# Substitutions in a minibinder against a Bacillota muramidase-domain protein

The starting design is an 86-residue minibinder that rests two helices against its target and pairs its C-terminal strand with the target's strands. The target is a 6-phospho-N-acetylmuramidase N-terminal domain-containing protein from Bacillota.

Target sequence: MKRLGISVYPQHSSVEEMKNYIQLAHNNGFDRIFTCLMSLNDAAEKQKLQEVTHFAKNLGFDISADIAPPVFEEMGLTYRDINVLKKEFNLAALRLDMGFSGQEEALMSLDPCDLKVELNISNGTKYVENILSYKANPANIIGCHNFYPLNSQIKRNTLLKKIS

Starting design: GDDDFDFDDLTEEEKAALKKAIKLFDEALKNGSPFPELPLEAGSILFKHFKDADNFLKAFREFMKEAADNDPDFDPDFPGSLELYY

Folding the sequences together gives this model.
Amino acid sequence: MKRLGISVYPQHSSVEEMKNYIQLAHNNGFDRIFTCLMSLNDAAEKQKLQEVTHFAKNLGFDISADIAPPVFEEMGLTYRDINVLKKEFNLAALRLDMGFSGQEEALMSLDPCDLKVELNISNGTKYVENILSYKANPANIIGCHNFYPLNSQIKRNTLLKKIS
Amino acid sequence: GDDDFDFDDLTEEEKAALKKAIKLFDEALKNGSPFPELPLEAGSILFKHFKDADNFLKAFREFMKEAADNDPDFDPDFPGSLELYY
């Protein structure tokens, strides 16, 4: 079944801005959120994202996070502690970055946590095949595409500069 | 990739949905504030009327490209990207 999602990044937006955007998305039939856990080494930034994901879950959103080895390092976690991330941020799925050490162990840890594995199919066939070679239960796999039609890195900061 | 977007491959319902999304962008640009509601409205309209996932993705990418080309302040990443799940 196809579903629409937005992404939100606490590093770039206030709690109020994110809640307003999530509310608008909900009103337009969106029901998934993608976010990133990188650089949440400040307790205030963590609490900010926790407040946002709690708000979104109460509206019926399923929340996905992009993680990589630095996320575990920054939080003092191992791949056996994925359930901590699930509980802390109300997660339904994890999107694992390509080609990192321990990816196999992380994927095997998701099944006991009732977490889905999210694959960005835009990363190509080789990436998908590699993930499937490690996954014990393929029924827990979610495919996704993100919509970045242009070089978003240059345009990404336009509104932030205006606010600054 | 394999193919550029081909408008002629769309059904009449799909063509009408894409034209409606583009018209909403044109109207929003006149008012000077296409963010953040426009990408959400466009996505919802296209998702409602496109049955085929590949055609939906192509149509939405064309809409976002058109919006970015015609508005120098348009930021498809603010406050985040849009995503299709299946």
């Amino acid at each position: 079944m196809k579903r629409l999602g937005i992404s939100v990044y606490p590093q770039h937006s206030s709690v109020e801005e994110m809640k307003n955007y999530i509310q608008l998305a909900h009103n337009n039939g969106f029901d998934r959120i993608f976010t990133c856990l990188m650089s949440l080494n400040d307790a205030a930034e963590k609490q900010k994202l926790q407040e946002v994901t709690h708000f979104a879950k109460n509206l019926g959103f399923d929340i996905s996070a992009d993680i990589a080895p630095p996320v575990f390092e920054e939080m003092g976690l191992t791949y056996r502690d994925i359930n901590v991330l699930k509980k802390e941020f109300n997660l339904a799925a994890l999107r694992l970055d390509m080609g990192f050490s321990g990816q196999e162990e992380a994927l095997m840890s998701l099944d006991p946590c009732d977490l889905k594995v999210e694959l960005n199919i835009s990363n190509g066939t080789k990436y998908v095949e590699n993930i499937l070679s490690y996954k014990a239960n393929p029924a827990n796999i979610i495919g996704c595409h993100n919509f970045y039609p242009l070089n978003s890195q240059i345009k990404r900061n336009t509104l932030l500069k205006k606010i600054s | 990739g394999d193919d550029d977007f081909d408008f002629d491959d769309l059904t009449e319902e799909e063509k009408a949905a894409l034209k409606k999304a583009i018209k909403l962008f044109d109207e929003a640009l006149k008012n000077g504030s296409p963010f953040p509601e426009l990408p959400l409205e466009a996505g919802s309209i296209l998702f409602k009327h496109f049955k085929d996932a590949d055609n939906f993705l192509k149509a939405f990418r064309e809409f976002m490209k058109e919006a970015a080309d015609n508005d120098p302040d348009f930021d498809p990443d603010f406050p985040g990207s849009l995503e299709l799940y299946y």

Binder helix 2 lies against the target helix bearing Tyr21, Leu24 and Asn28, while helix 3 covers target Phe147. Binder residues 81–86 make backbone hydrogen bonds to two target segments, Arg3–Ser7 and Gly143–Phe147.

All structures and outcomes here are computed predictions, untested by experiment. Each variant is made from the best binder so far, called the parent.

## 1. P36I + F50I

Binder Pro36, in helix 2, rests on target Tyr21 and Leu24, while loop residue Phe50 grazes target Lys2. What does isoleucine do at both positions?

Computed binding goes down, and the variant has no reliable placement on the target. Proline's compact ring may suit this patch, but either substitution could be responsible.

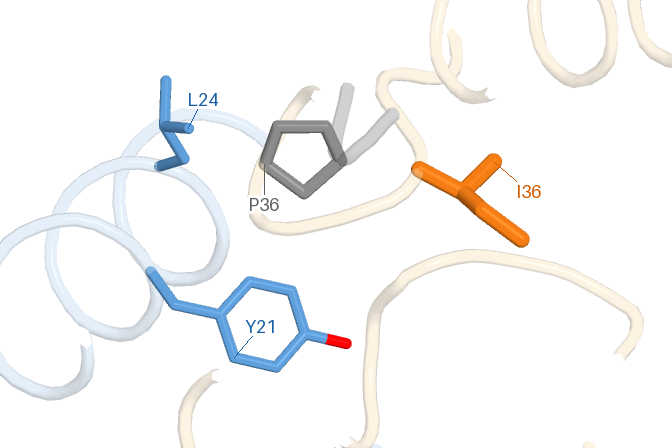
P36I overlaid on the parent's pose, with the old side chain gray, the new one orange, and target Tyr21 and Leu24 blue. Throughout, dashed lines are the polar contacts of just the one model drawn; the text goes by what most predictions agree on, which may be fewer bonds.

## 2. Y85E + Y86D

Binder Tyr85 lies across a target surface that includes Arg3, Arg32 and Ile142, and Tyr86 touches target Ile121 and His145. How do two acids fare here?

Predicted binding is weaker, with no dependable bound arrangement. Despite the nearby arginines, negative charge probably cannot replace the broad packing of the rings.

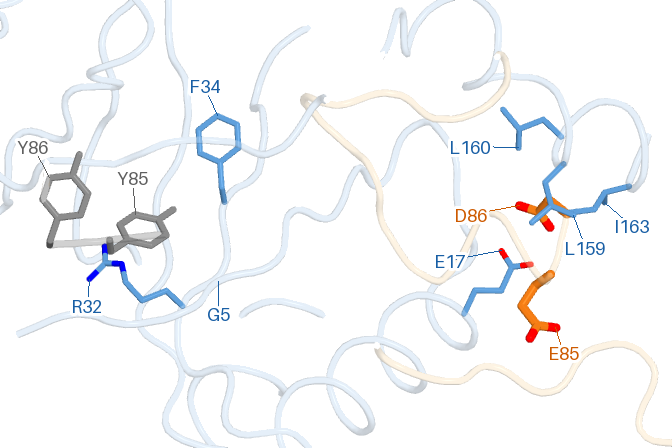
Y85E + Y86D overlaid on the parent's pose, with target residues including Gly5, Arg32 and Phe34.

## 3. K51R + F78A

In the binder's loops, Lys51 hydrogen-bonds through its backbone to target Lys2, and Phe78 has no lasting target contact. What follows from arginine at the first and alanine at the second?

The pair is expected to hurt, and the binder's position becomes uncertain. The contacts do not explain this, since arginine could make the same backbone bond.

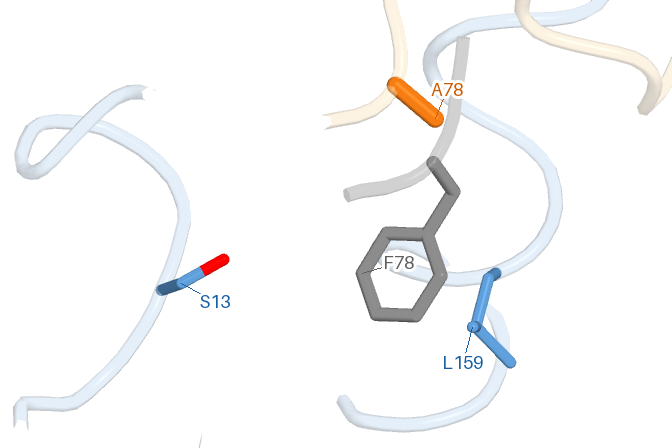
F78A overlaid on the parent's pose, with target Ser13 and Leu159.

## 4. D52L

Binder Asp52 sits in a loop and only brushes target Lys2. What happens when it becomes leucine?

Predicted affinity is lower, and no clear pose emerges. So light a contact explains little, though aspartate may support the loop's shape or weakly attract the lysine.

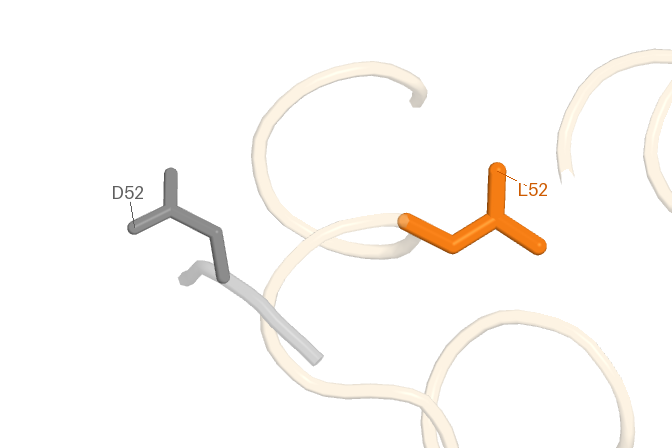
D52L overlaid on the parent's pose, with no target residue close enough to draw.

## 5. Y85D

Besides packing its ring, binder Tyr85 pairs its backbone with that of target Arg3. What does aspartate do here when Tyr86 is left in place?

This variant is inferior by the score and cannot be placed with confidence. The single substitution shows that position 85 matters in its own right, probably because a short, charged side chain cannot cover the same surface.

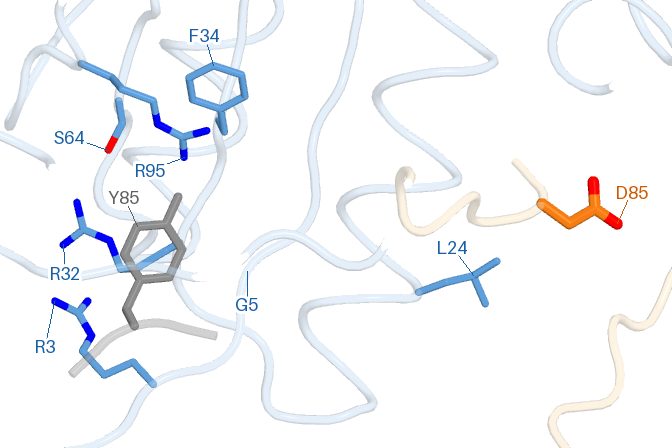
Y85D overlaid on the parent's pose, with target residues including Arg3, Arg32 and Arg95.

## 6. A68W + P76W

Binder Ala68, in helix 3, just reaches target Leu150, and loop residue Pro76 skims target Pro149. What comes of placing tryptophan at both?

Computed binding goes down, leaving the starting design as the parent. The pose is unresolved; the large rings may crowd this edge, or the loop may need proline's stiffness.

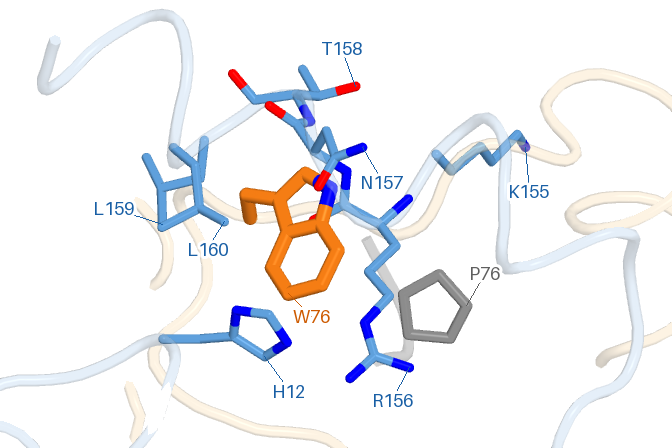
P76W overlaid on the parent's pose, with target His12 and Lys155 through Leu160.

## 7. K65N + S81D

Binder Lys65, in helix 3, makes no regular target contact. Ser81, just before the binder's strand, hydrogen-bonds to target Ser7 and touches target Tyr148. How do asparagine and aspartate compare?

Predicted binding is far stronger, and this variant becomes the parent. Asn65 meets target Ile154, while Asp81 keeps the backbone pairing with Ser7 and both touches and hydrogen-bonds to target Asn146. Binder Pro39, Phe60 and Met64 now gather around Tyr148. The new bond and the enclosure of that ring plausibly account for the gain, though neither substitution can be credited alone.

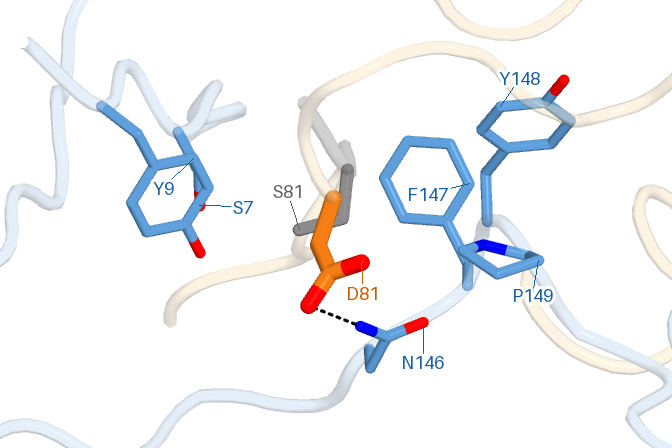
S81D with target Ser7, Tyr9 and Asn146 through Pro149.

## 8. F7E

Phe7 lies in a loop near the binder's N-terminus and has no persistent partner on the target. What does glutamate do there?

Predicted affinity is much lower. Glu7 has no steady partner either, yet binder Pro39, Phe60 and Met64 all leave target Tyr148, and Met64 and Phe74 settle against target Pro149. The effect appears indirect: Phe7 may help maintain the binder shape that cradles Tyr148.

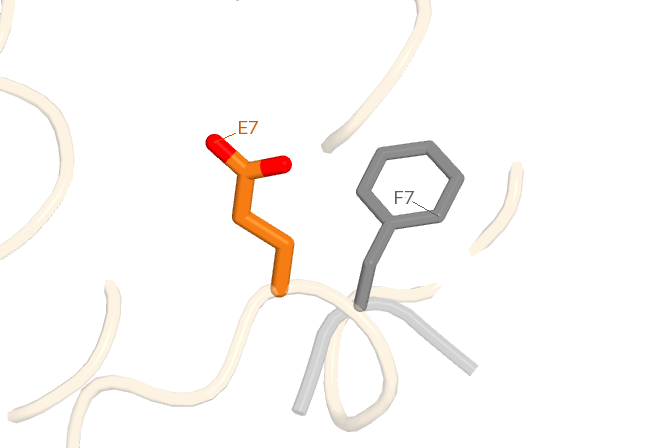
F7E, with no target residue near enough to show.

## 9. L40V + D81I

Binder Leu40, in helix 2, contacts target Tyr21, Leu24, Ala25, Asn28 and Phe30, while Asp81 bonds to target Ser7 and Asn146. What is the effect of valine at 40 and isoleucine at 81?

Together they are expected to hurt badly, and no trustworthy pose remains. Isoleucine cannot make side-chain hydrogen bonds and valine has less reach than leucine, but this variant cannot separate the two effects.

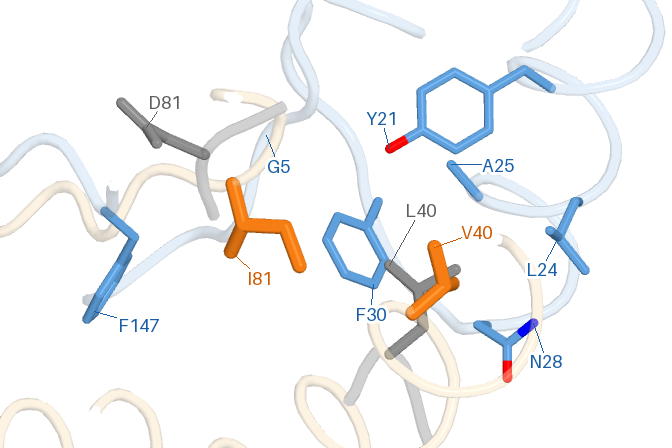
L40V + D81I with target residues including Tyr21, Leu24, Phe30 and Phe147.

## 10. L40Y + A68T

Binder Leu40 occupies the largely nonpolar patch around target Leu24 and Phe30, and Ala68 now lightly touches target Ile154. How do tyrosine and threonine fare?

Computed binding goes down sharply, with the binder's placement left in doubt. Tyrosine may be too bulky for the patch, and threonine, which branches near the backbone, may unsettle helix 3.

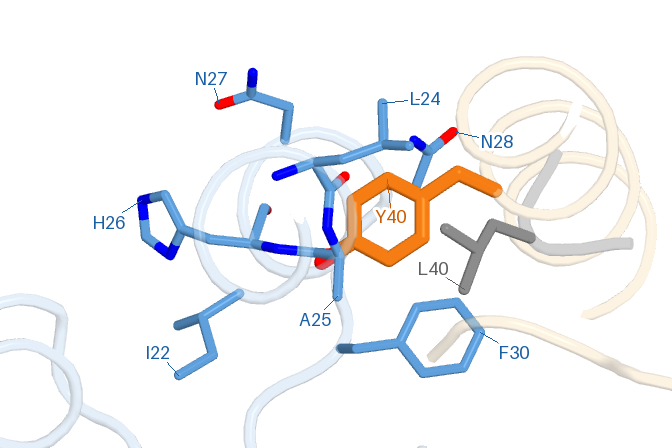
L40Y overlaid on the parent's pose, with target residues including Leu24, Ala25, Asn28 and Phe30.

## 11. S44I + Y85V

Binder Ser44, in helix 2, hydrogen-bonds to the backbone of target Asn28. In this parent, Tyr85 supplements its packing with hydrogen bonds to target Arg95 and Glu118. What if both become branched hydrocarbons?

The variant is far inferior by the score and lacks a reliable pose. Both hydroxyl groups and an aromatic ring are gone, so lost hydrogen bonding, lost packing or both may be the cause.

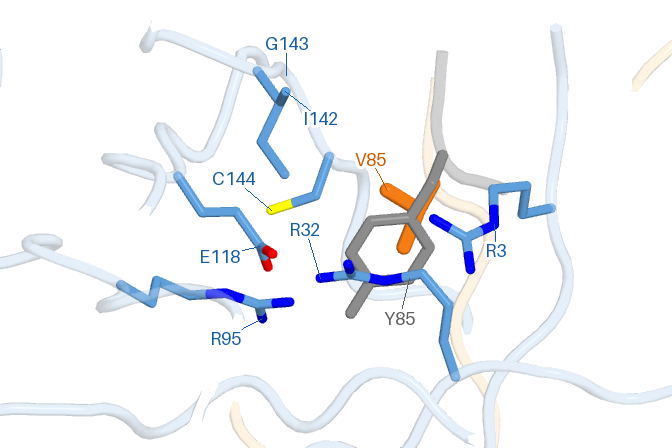
Y85V with target residues including Arg3, Arg32, Arg95 and Glu118.

## 12. E66F

Binder Glu66 belongs to helix 3 and has no sustained contact with the target. What happens with phenylalanine in its place?

Predicted affinity is higher, and E66F is carried forward. Phe66 makes no sustained contact either, while binder Leu82 loses its contact with target Ile6 and Tyr85 its hydrogen bond to target Glu118. These changes do not explain the gain, which may arise within the binder.

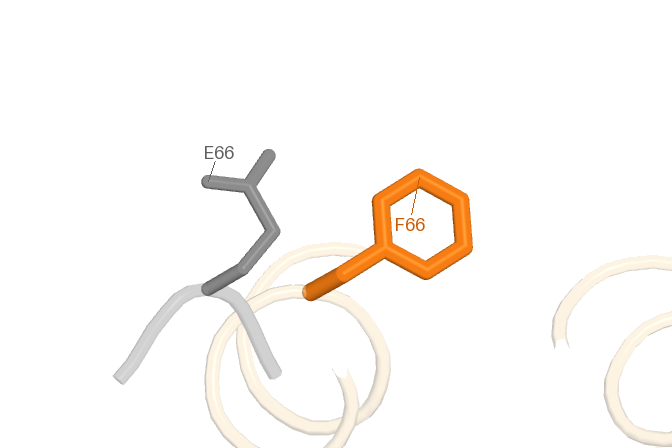
E66F, with no target residue within drawing distance.

## 13. L40V + E41K

In binder helix 2, Leu40 spans the patch from target Tyr21 to Phe30, and its neighbor Glu41 grazes target Asn28. What do valine and lysine do together?

Computed binding goes up, making this the new parent. Val40 keeps target Leu24, Asn28 and Phe30 but gives up Tyr21 and Ala25, and Lys41 only brushes Leu24 and Asn28. Binder Pro36 gains packing against Leu24 and Gly80 a backbone hydrogen bond to Tyr21, while Glu83 and Tyr86 lose some packing around target His145.

The smaller side chain may let its neighbors settle differently, though the charge reversal could also contribute. Valine is evidently acceptable here, which casts suspicion on D81I in variant 9.

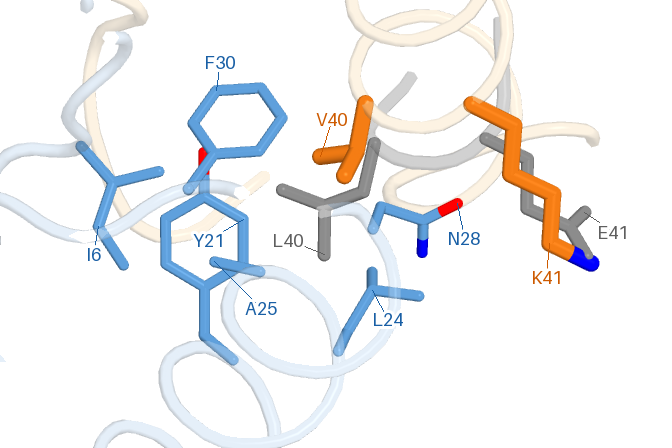
L40V + E41K with target residues including Tyr21, Leu24, Asn28 and Phe30.

## 14. F47E

Binder Phe47, in helix 2, lies against target Lys2, Arg3 and Leu4. How does glutamate fare beside two basic residues and a leucine?

Predicted binding is much weaker, and no convincing pose is found. The ring probably covers Leu4 and the nonpolar parts of its neighbors, a job that a carboxylate does poorly.

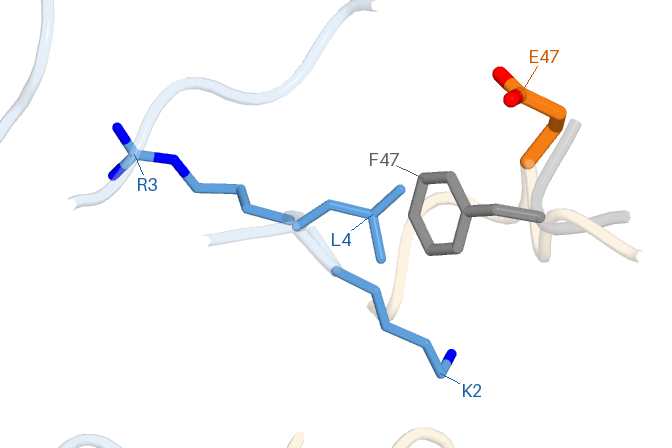
F47E overlaid on the parent's pose, with target Lys2, Arg3 and Leu4.

## 15. L82Q + E83L

In the binder's strand, Leu82 nestles against target Phe30, Phe147 and Tyr148, and Glu83 forms a salt bridge with target Arg95. What follows from reversing this order of nonpolar and polar side chains?

Predicted affinity is far lower, and the binder shifts. Gln82 makes a backbone hydrogen bond to target Ser7, while Leu83 touches Phe30 and pairs with target Leu150. Binder Leu84 takes over the pairing with target Gly5, and the helices lose contacts with target His145, Phe147 and Tyr148. The original pattern probably holds the strand in register.

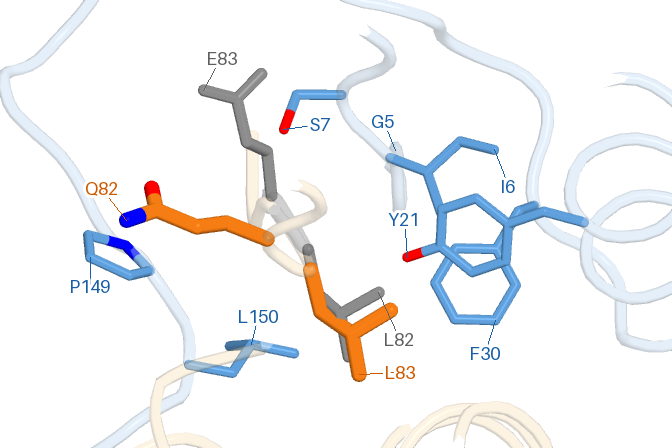
L82Q + E83L, with the parent overlaid on the variant's pose and target residues including Gly5, Ser7, Phe30 and Leu150.

## What this target wants from a binder

The best design is variant 13, which carries L40V + E41K + K65N + E66F + S81D. Its predicted binding is far stronger than that of the starting design, and its interface is modelled with confidence.

Final design: GDDDFDFDDLTEEEKAALKKAIKLFDEALKNGSPFPELPVKAGSILFKHFKDADNFLKAFREFMNFAADNDPDFDPDFPGDLELYY

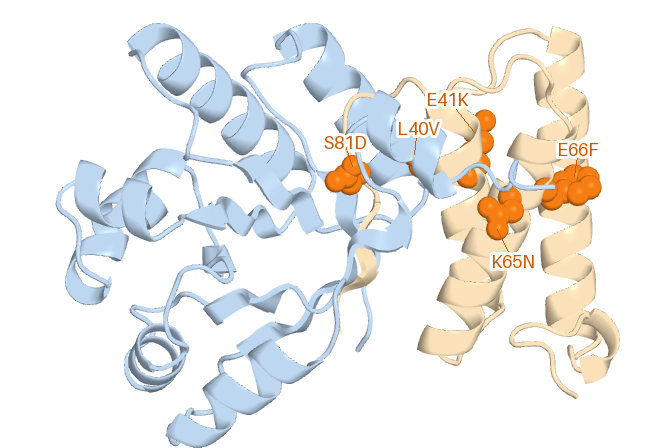
The whole final complex, with the target pale blue, the binder pale orange and side chains that differ from the start as orange spheres.

The predictions favor a binder strand that pairs with both target segments. Along it they favor a hydrogen-bonding residue such as Asp81 near target Asn146, nonpolar Leu82 and Leu84 against target Phe147, acidic Glu83 facing target Arg95, and a broad tyrosine ring at 85, followed by Tyr86.

On the binder's helices, the favored design has compact Pro36 and Val40 against the target helix, small polar Ser44 at target Asn28, and aromatic Phe47 over target Leu4. Binder Phe56, Leu57 and Phe60 cover target Phe147, while Pro39, Phe60 and Met64 enclose target Tyr148.

The predictions disfavor acids at binder positions 47 and 85, even with basic target residues nearby, and a reversed polarity pattern at 82 and 83. Tyrosine at 40 and isoleucine at 44 or 81 are also suspect, though each appears only alongside another substitution. Positions away from the interface deserve care too: phenylalanine is favored over glutamate at both 7 and 66.